Fitting an antibody to the helical face of Alba

The surface this antibody covers is formed mostly by two helices and the loops beside them, with a hydrophobic patch next to a run of charged side chains. It belongs to Alba, a DNA/RNA-binding protein from Thermoplasma volcanium. Every structure and binding outcome here is a model's prediction, with nothing measured in the lab.

The target sequence: MAEENIIFVGKKPTMNYVLAVVTQFNNNANKIIIKARGKTISKAVDVAEITRHKFIPDAKYEEIRLDTETLQGERGSSNVSSIEITLSR

The starting antibody Fv: VH: QITLKESGPTLVKPTQTLTLTCTVSGFSLTKYMVHWIRQPPGKALEWLGVILPQGVTYYNAAFMSRLTITKDNSKNQVVLTMNNMDPVDTATYYCARLGLDTIALDYWGQGTLVTVSS VL: DIQMTQSPSSLSASVGDRVTITCKASQDVRQYLAWYQQKPGKAPKLLIYDATKRHTGVPDRFSGSGYGTDFTFTISSLQPEDIATYFCQQDFSSTWTFGQGTKLEIK

Co-folded model of the target and the binder:
């Protein structure tokens, strides 16, 4: 239930993520969480904005969480910004 | 390569129903949305509507009472149906796809002129 | 509906000239504005998206600028093959609208 309503924004084109979000709303989801880290944060905002303006005009920003995540890698840990954008209708 | 092509009648009588088919190649209707746009002679382009990969449609409010867009993914076809045609509906009709990165109409068909007269 | 008004409606220029066309939206459309070229008898062709970004394969002489309601399209050095009608389009709202077009001719 919870994971079905989460869209992780990565390197695919912006519209791919918009269509995934719109599909969830058209399948009767009431709430979608859009997540991104680092340089894809701006794309996540674009995904939310395009969804609201073009496809799901009654969608509202319910919550926006901004955080710092520590990632473990081959060269030790690093910090990256993260965002969670919750859209509800 | 990416192509779209409109086909259908070029002459329609008033009150008749117009059916146009957009045949696409070089991309999948399961991944891209397709729009219908028309251009009356000497006038601005008018957006008619769009069909999304999952089949949901959005229409221009000015036309929605008489406009239907459907598709067949396996045939690579998007179909425009417009009821109750009138001479003011004389226009060149285009189909176009929305680019996934550009979020703009990046490829258009050549268009087909539809004349509505008795 | 958001109305898009272009200026001028037509213009004539010489090869090598700098050409400027403006587009005004009746409401704020942010950066959600595209510019298209339509040559006589041909389908429209995307030139600029997101107000400023050139589509793949579009020559560097074509550029766009603006944000919100006032947008400018520029051809830095006009070429003979640029004879066309140019029009803007907003894709901010759920009903997409187009400018009336600017017909460009070569003197």

Numbering runs sequentially along each chain, without an antibody numbering scheme. Antibody residues are labelled heavy or light, and all others are Alba's. Each variant is built on the best design so far, called the reference. At the start, the heavy chain covers Alba's Met15, Leu19 and Phe55, while the light chain meets Glu49, His53 and Lys54.

The first variant combines heavy V56I with light Q31R/S94R. Heavy Val56 rests against Asn26, light Ser94 lies against Lys54, and light Gln31 has no steady partner. Computed binding goes up, making this the reference. Heavy Ile56 stays on Asn26, light Arg31 forms a salt bridge with Asp46, and light Arg94 hydrogen-bonds to the Phe55 backbone as heavy Tyr58 loses its own bond there. The arginines' long reach probably helps.

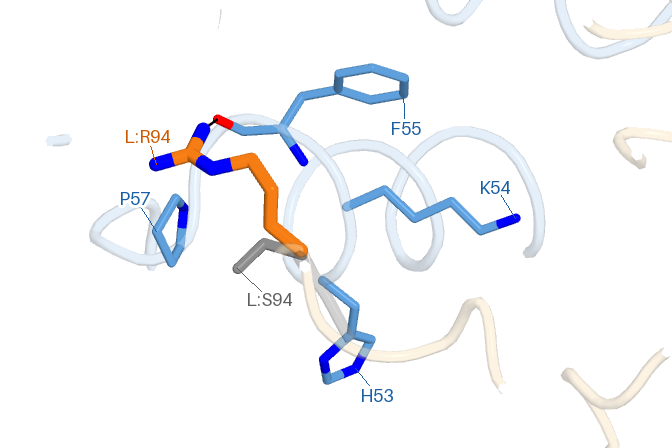
Light S94R beside Alba's His53, Lys54, Phe55 and Pro57, with the old side chain gray, the new one orange and the target blue. Each close-up shows one of several predicted models, with close polar atoms joined by dashes; the text follows the consensus of the predictions, so the two can differ.

Heavy L52F/I103F with light R94L alters the residues touching Leu19, the Thr14 and Met15 pair, and the Phe55 backbone, respectively. Computed binding drops sharply, and the model cannot place the antibody with confidence. The rings may crowd the interface, and leucine's side chain cannot hydrogen-bond, but there are no reliable contacts to check.

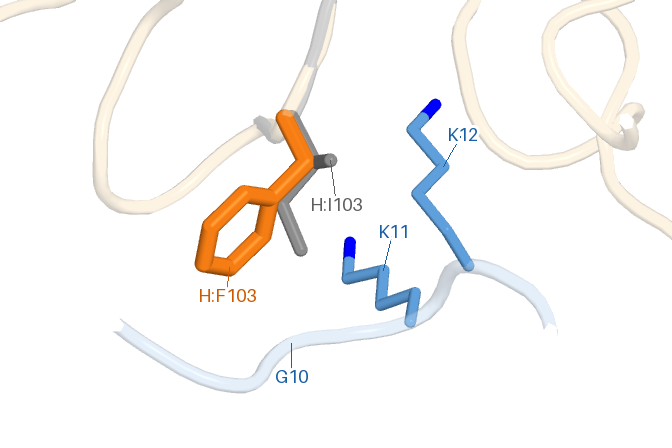
Heavy I103F near Alba's Gly10, Lys11 and Lys12, with the old binder laid onto the new pose.

In heavy Q54G/I103F with light R94S, the outgoing glutamine touches Thr23, the isoleucine covers Thr14 and Met15, and the arginine bonds to Phe55. This variant is far less likely to bind, by the model. No dependable pose emerges, though heavy Phe103 is a suspect shared with the previous variant.

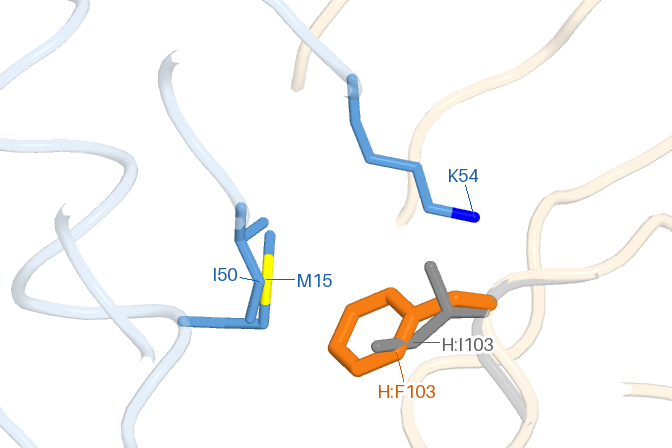
Heavy I103F near Alba's Met15, Ile50 and Lys54, with the old binder overlaid on the new pose.

Light F92E/R94Y replaces the ring against His53 and the arginine bonded to Phe55. The pair is predicted to impair binding severely, leaving the pose uncertain. Glutamate might sit poorly by a helix already carrying Asp46 and Glu49, or a rigid ring might not suit light position 94.

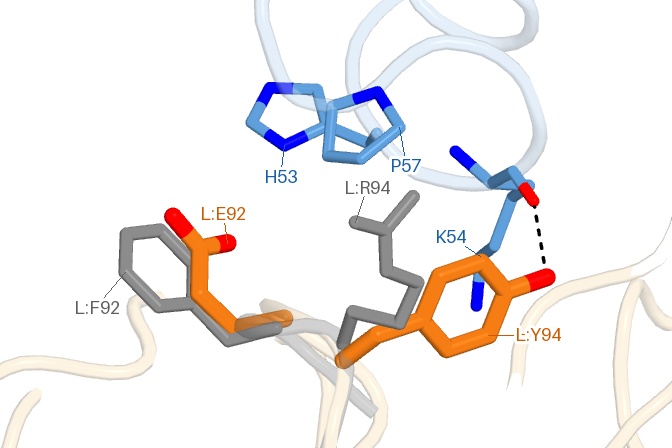
Light F92E/R94Y near Alba's His53, Lys54 and Pro57, with the old binder overlaid on the new pose.

Heavy P53M/I103F comes with light R31E. Heavy Pro53 touches Leu19, heavy Ile103 covers Thr14 and Met15, and light Arg31 pairs with Asp46. The combination is computed to be strongly unfavorable, with no trustworthy pose. Charge reversal could turn attraction to Asp46 into repulsion, although either heavy mutation may contribute.

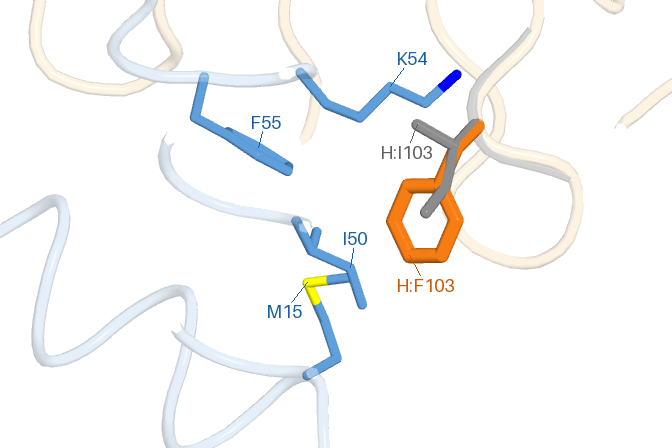
Heavy I103F near Alba's Met15, Ile50, Lys54 and Phe55, with the old binder overlaid on the new pose.

Heavy K31M/L98F with light R94W replaces a lysine grazing Leu19, a leucine against Met15 and the arginine bonded to Phe55. Computed binding goes down a long way. Heavy Met31 skims Asn16 and Leu19, heavy Phe98 stays on Met15, and light Trp94 spreads over Lys54, Phe55 and Pro57, bonding to the Lys54 backbone. Yet other heavy residues lose contacts with Pro13, Thr14 and Leu19, suggesting that the added bulk shifts the heavy chain out of place.

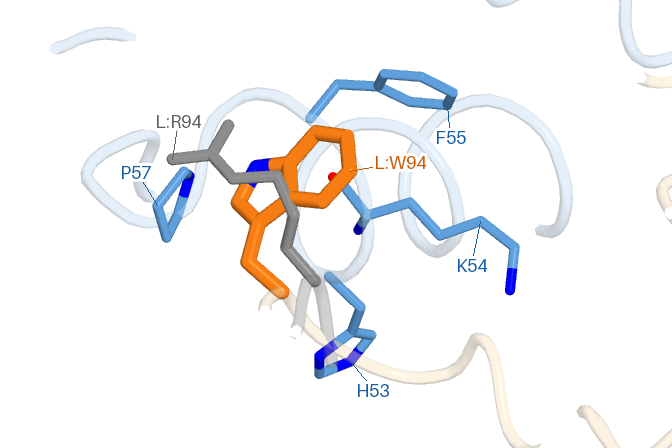
Light R94W beside Alba's His53, Lys54, Phe55 and Pro57.

Heavy I103F is next joined by light Y32F/F92Y. The isoleucine sits on Thr14 and Met15, light Tyr32 on Lys54 and light Phe92 on His53. The set is predicted to impair binding. Heavy Phe103 adds a contact with Ile50, light Phe32 moves onto Ile50, and light Tyr92 hydrogen-bonds to His53 while light Arg30 loses that bond. Every variant carrying heavy Phe103 fares worse, so the ring may be too large, though it is never tried alone.

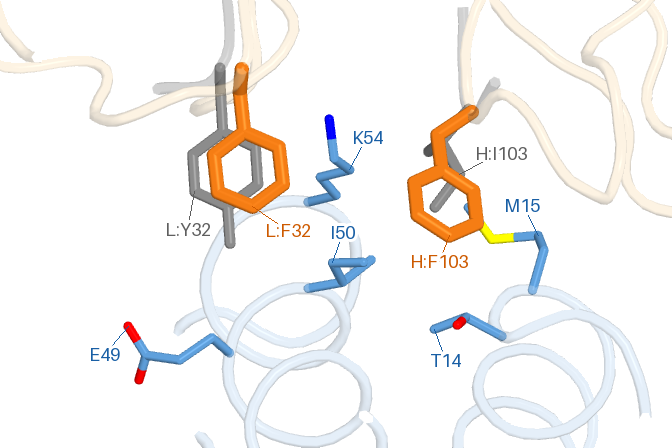
Heavy I103F and light Y32F with Alba's Thr14, Met15, Ile50 and Lys54.

Heavy M33I/D101L with light D91M changes a methionine on Leu19 and Phe55, an aspartate on Pro13, and another aspartate salt-bridged to Lys54. Computed binding falls. Both new heavy residues keep their predecessors' partners, and light Met91 retains a backbone hydrogen bond to Lys54. The likely cost is losing the salt bridge with no packing at that position in return.

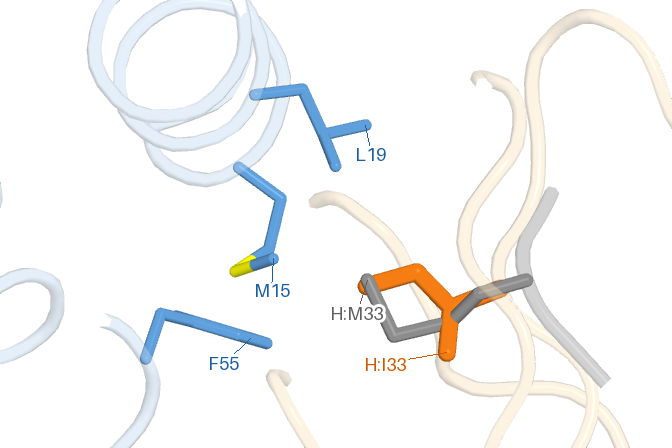
Heavy M33I beside Alba's Met15, Leu19 and Phe55.

Heavy Q54A with light T52S/W96A shortens three side chains. Heavy Gln54 touches Thr23, light Trp96 touches Lys54, and light Thr52 makes no lasting contact. This is computed to be favorable and becomes the reference. Heavy Ala54 only brushes Thr23, and neither new light residue holds on to Alba. The contacts do not explain the gain, though less bulk might let the loops settle.

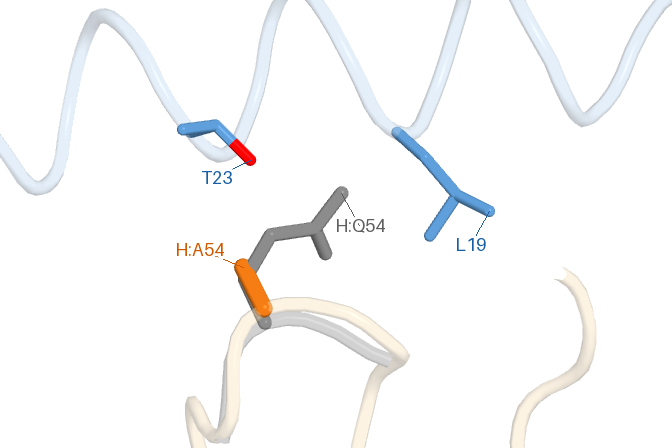
Heavy Q54A beside Alba's Leu19 and Thr23.

Heavy A54N/D101Y/I103L replaces that alanine near Thr23, the aspartate on Pro13, and the isoleucine on Thr14 and Met15. The result is less likely to bind, by the model. Heavy Asn54 hydrogen-bonds to Thr23 and Asn26, and heavy Tyr101 stays on Pro13, but heavy Leu103 keeps only Met15. Isoleucine branches closer to the backbone than leucine, a shape that may fit this spot better.

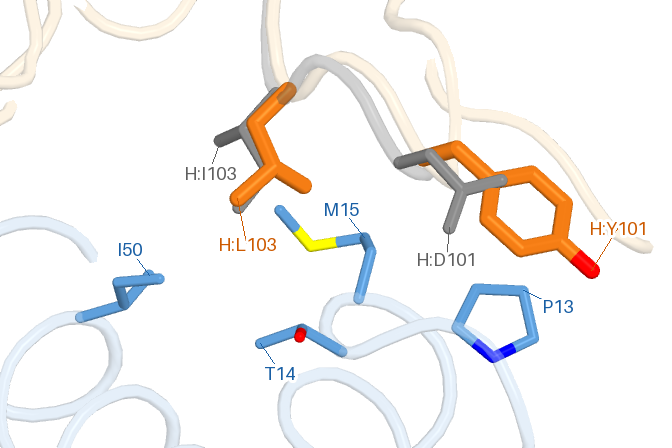
Heavy D101Y/I103L with Alba's Pro13, Thr14, Met15 and Ile50.

Heavy I56M/Y58M puts methionines where isoleucine meets Asn26 and tyrosine meets Phe55. Computed binding is about unchanged, so the reference stays. Heavy Met58 still covers Phe55, while heavy Met56 lightly brushes Val22, Asn26 and Phe55. A flexible hydrophobic chain can apparently stand in for the ring.

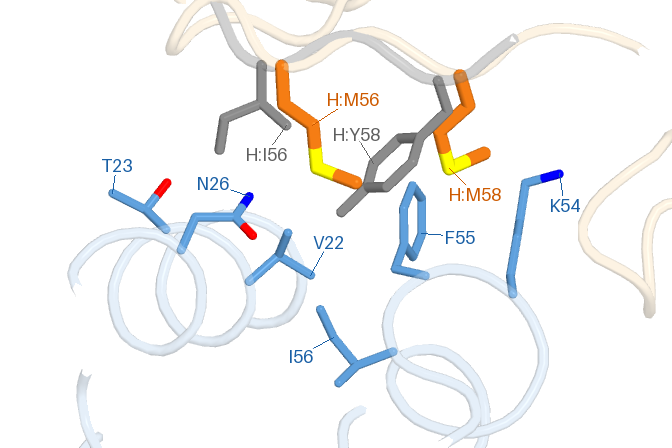
Heavy I56M/Y58M beside Alba's Val22, Thr23, Asn26 and Phe55.

Heavy L98M/T102V changes a leucine against Met15 and a threonine with no stable target contact, both in CDR-H3. The pair is predicted to improve binding and is carried into the reference. Heavy Met98 now lies against Lys54, heavy Val102 remains without a steady partner, and heavy Leu100 gains a backbone-to-backbone hydrogen bond with Met15. Either mutation could be helping the loop seat more closely.

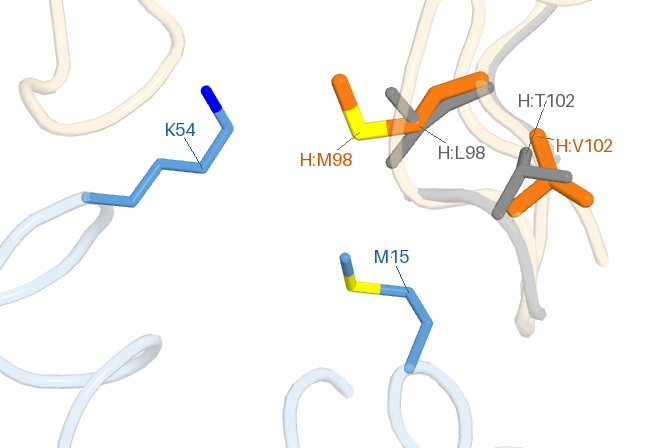
Heavy L98M/T102V with Alba's Met15 and Lys54.

Heavy M33Y/I56A is paired with light D91W. Heavy Met33 covers Met15, Leu19 and Phe55, heavy Ile56 meets Val22 and Asn26, and light Asp91 pairs with Lys54. Computed binding holds roughly level, and the reference is kept. Heavy Tyr33 hydrogen-bonds to the Met15 backbone, heavy Ala56 just reaches Asn26, and light Trp91 lies across Lys54 and Phe55. The salt bridges to Lys54 and Asp46 both disappear, perhaps offset by the new packing and hydrogen bonds.

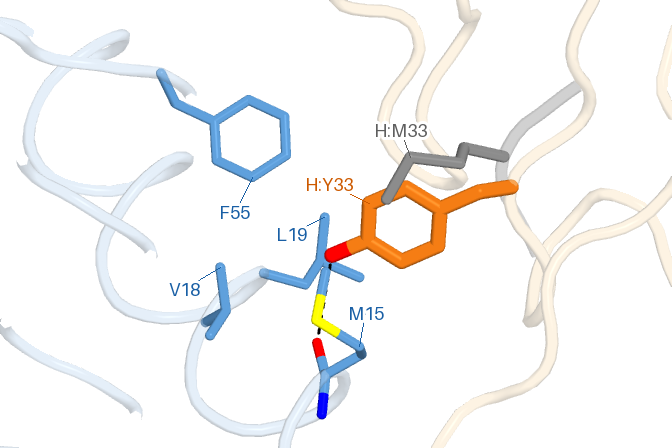
Heavy M33Y beside Alba's Met15, Val18, Leu19 and Phe55.

Heavy Y58F/D101K removes the hydroxyl from the ring on Phe55 and reverses the charge of an aspartate that touches Pro13 and bonds to the Thr14 backbone. By the model, binding is about as likely as before, and neither mutation is kept. Heavy Phe58 covers Val22 as well as Phe55, while heavy Lys101 only grazes Pro13. The gain and loss may cancel, or both may matter little.

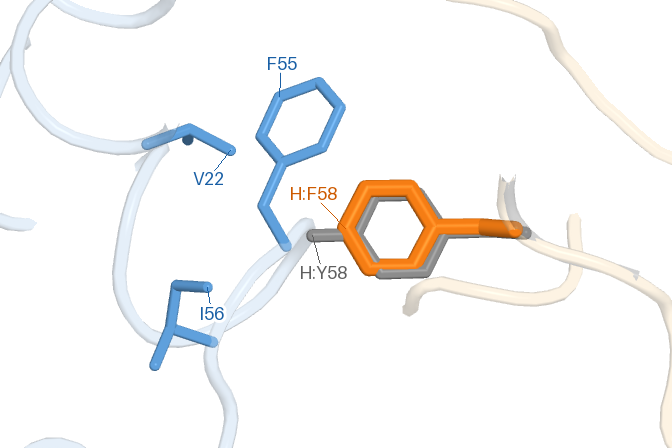
Heavy Y58F beside Alba's Val22, Phe55 and Ile56.

Light D91E/F92S/R94V changes the partners of Lys54, His53 and the Phe55 backbone, respectively. The set is computed to be roughly neutral, leaving the reference in place. Light Glu91 preserves the salt bridge, light Ser92 only skims His53 and Lys54, and light Val94 nestles against Lys54 and Phe55 with a backbone-to-backbone bond to Lys54. Light Arg30 picks up His53, possibly making up for the missing ring.

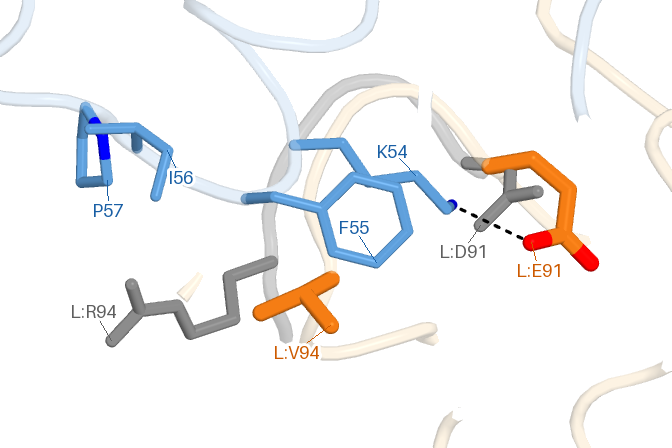
Light D91E/R94V with Alba's Lys54, Phe55, Ile56 and Pro57.

Heavy M98L with light R94L replaces the methionine on Lys54 and the arginine bonded to Phe55. Computed binding goes down. Heavy Leu98 returns to Met15, and light Leu94 touches Lys54 and Phe55 without a hydrogen bond. Losing that bond or the methionine's contact could explain the decline, but the two cannot be separated.

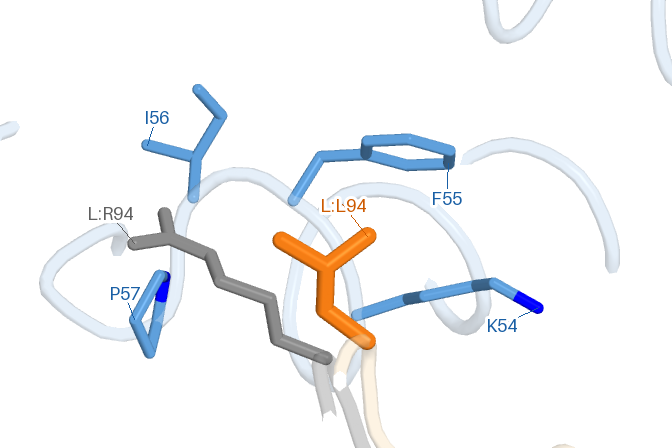
Light R94L beside Alba's Lys54, Phe55, Ile56 and Pro57.

The best design overall carries heavy Q54A/V56I/L98M/T102V and light Q31R/T52S/S94R/W96A. Its interface is confidently modelled, and its computed binding is far above that of the start.

Its sequence: VH: QITLKESGPTLVKPTQTLTLTCTVSGFSLTKYMVHWIRQPPGKALEWLGVILPAGITYYNAAFMSRLTITKDNSKNQVVLTMNNMDPVDTATYYCARMGLDVIALDYWGQGTLVTVSS VL: DIQMTQSPSSLSASVGDRVTITCKASQDVRRYLAWYQQKPGKAPKLLIYDASKRHTGVPDRFSGSGYGTDFTFTISSLQPEDIATYFCQQDFSRTATFGQGTKLEIK

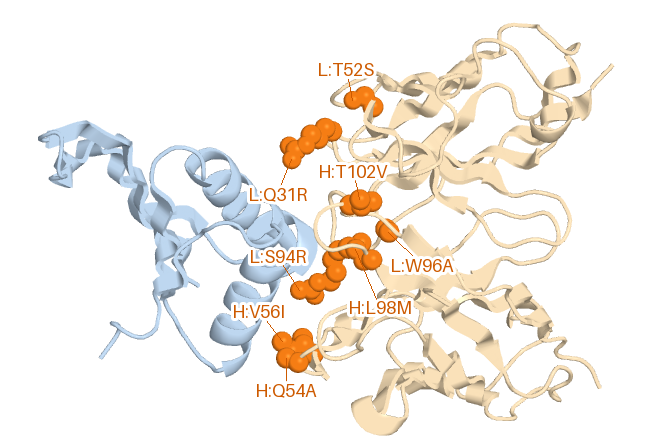
The whole final complex, with Alba pale blue, the antibody pale orange and side chains that differ from the start as orange spheres.

On this face of Alba, the predictions favor a hydrophobic heavy chain surface with moderate bulk. Heavy Met33, Leu52 and Pro53 gather around Leu19, heavy Ile56 and Tyr58 cover Val22 and Phe55, and heavy Leu100 and Ile103 hold Met15, with flexible heavy Met98 reaching Lys54. On the light side they favor matched polar partners: light Arg31 for Asp46, an acid at light 91 for Lys54, and light Arg94 for the Phe55 backbone, while light Tyr32 and Phe92 cover Ile50 and His53. Several of these appear replaceable when other contacts compensate, and the best design does with just alanine at heavy 54 and light 96.

The predictions disfavor variants with phenylalanine at heavy 103, a large aromatic or leucine at light 94, or glutamate at light 31 or 92. Each of these comes with other mutations, so its individual share is uncertain. Extra contacts alone are a poor guide, since the model can prefer a trimmed interface to one where bulkier side chains touch more of Alba.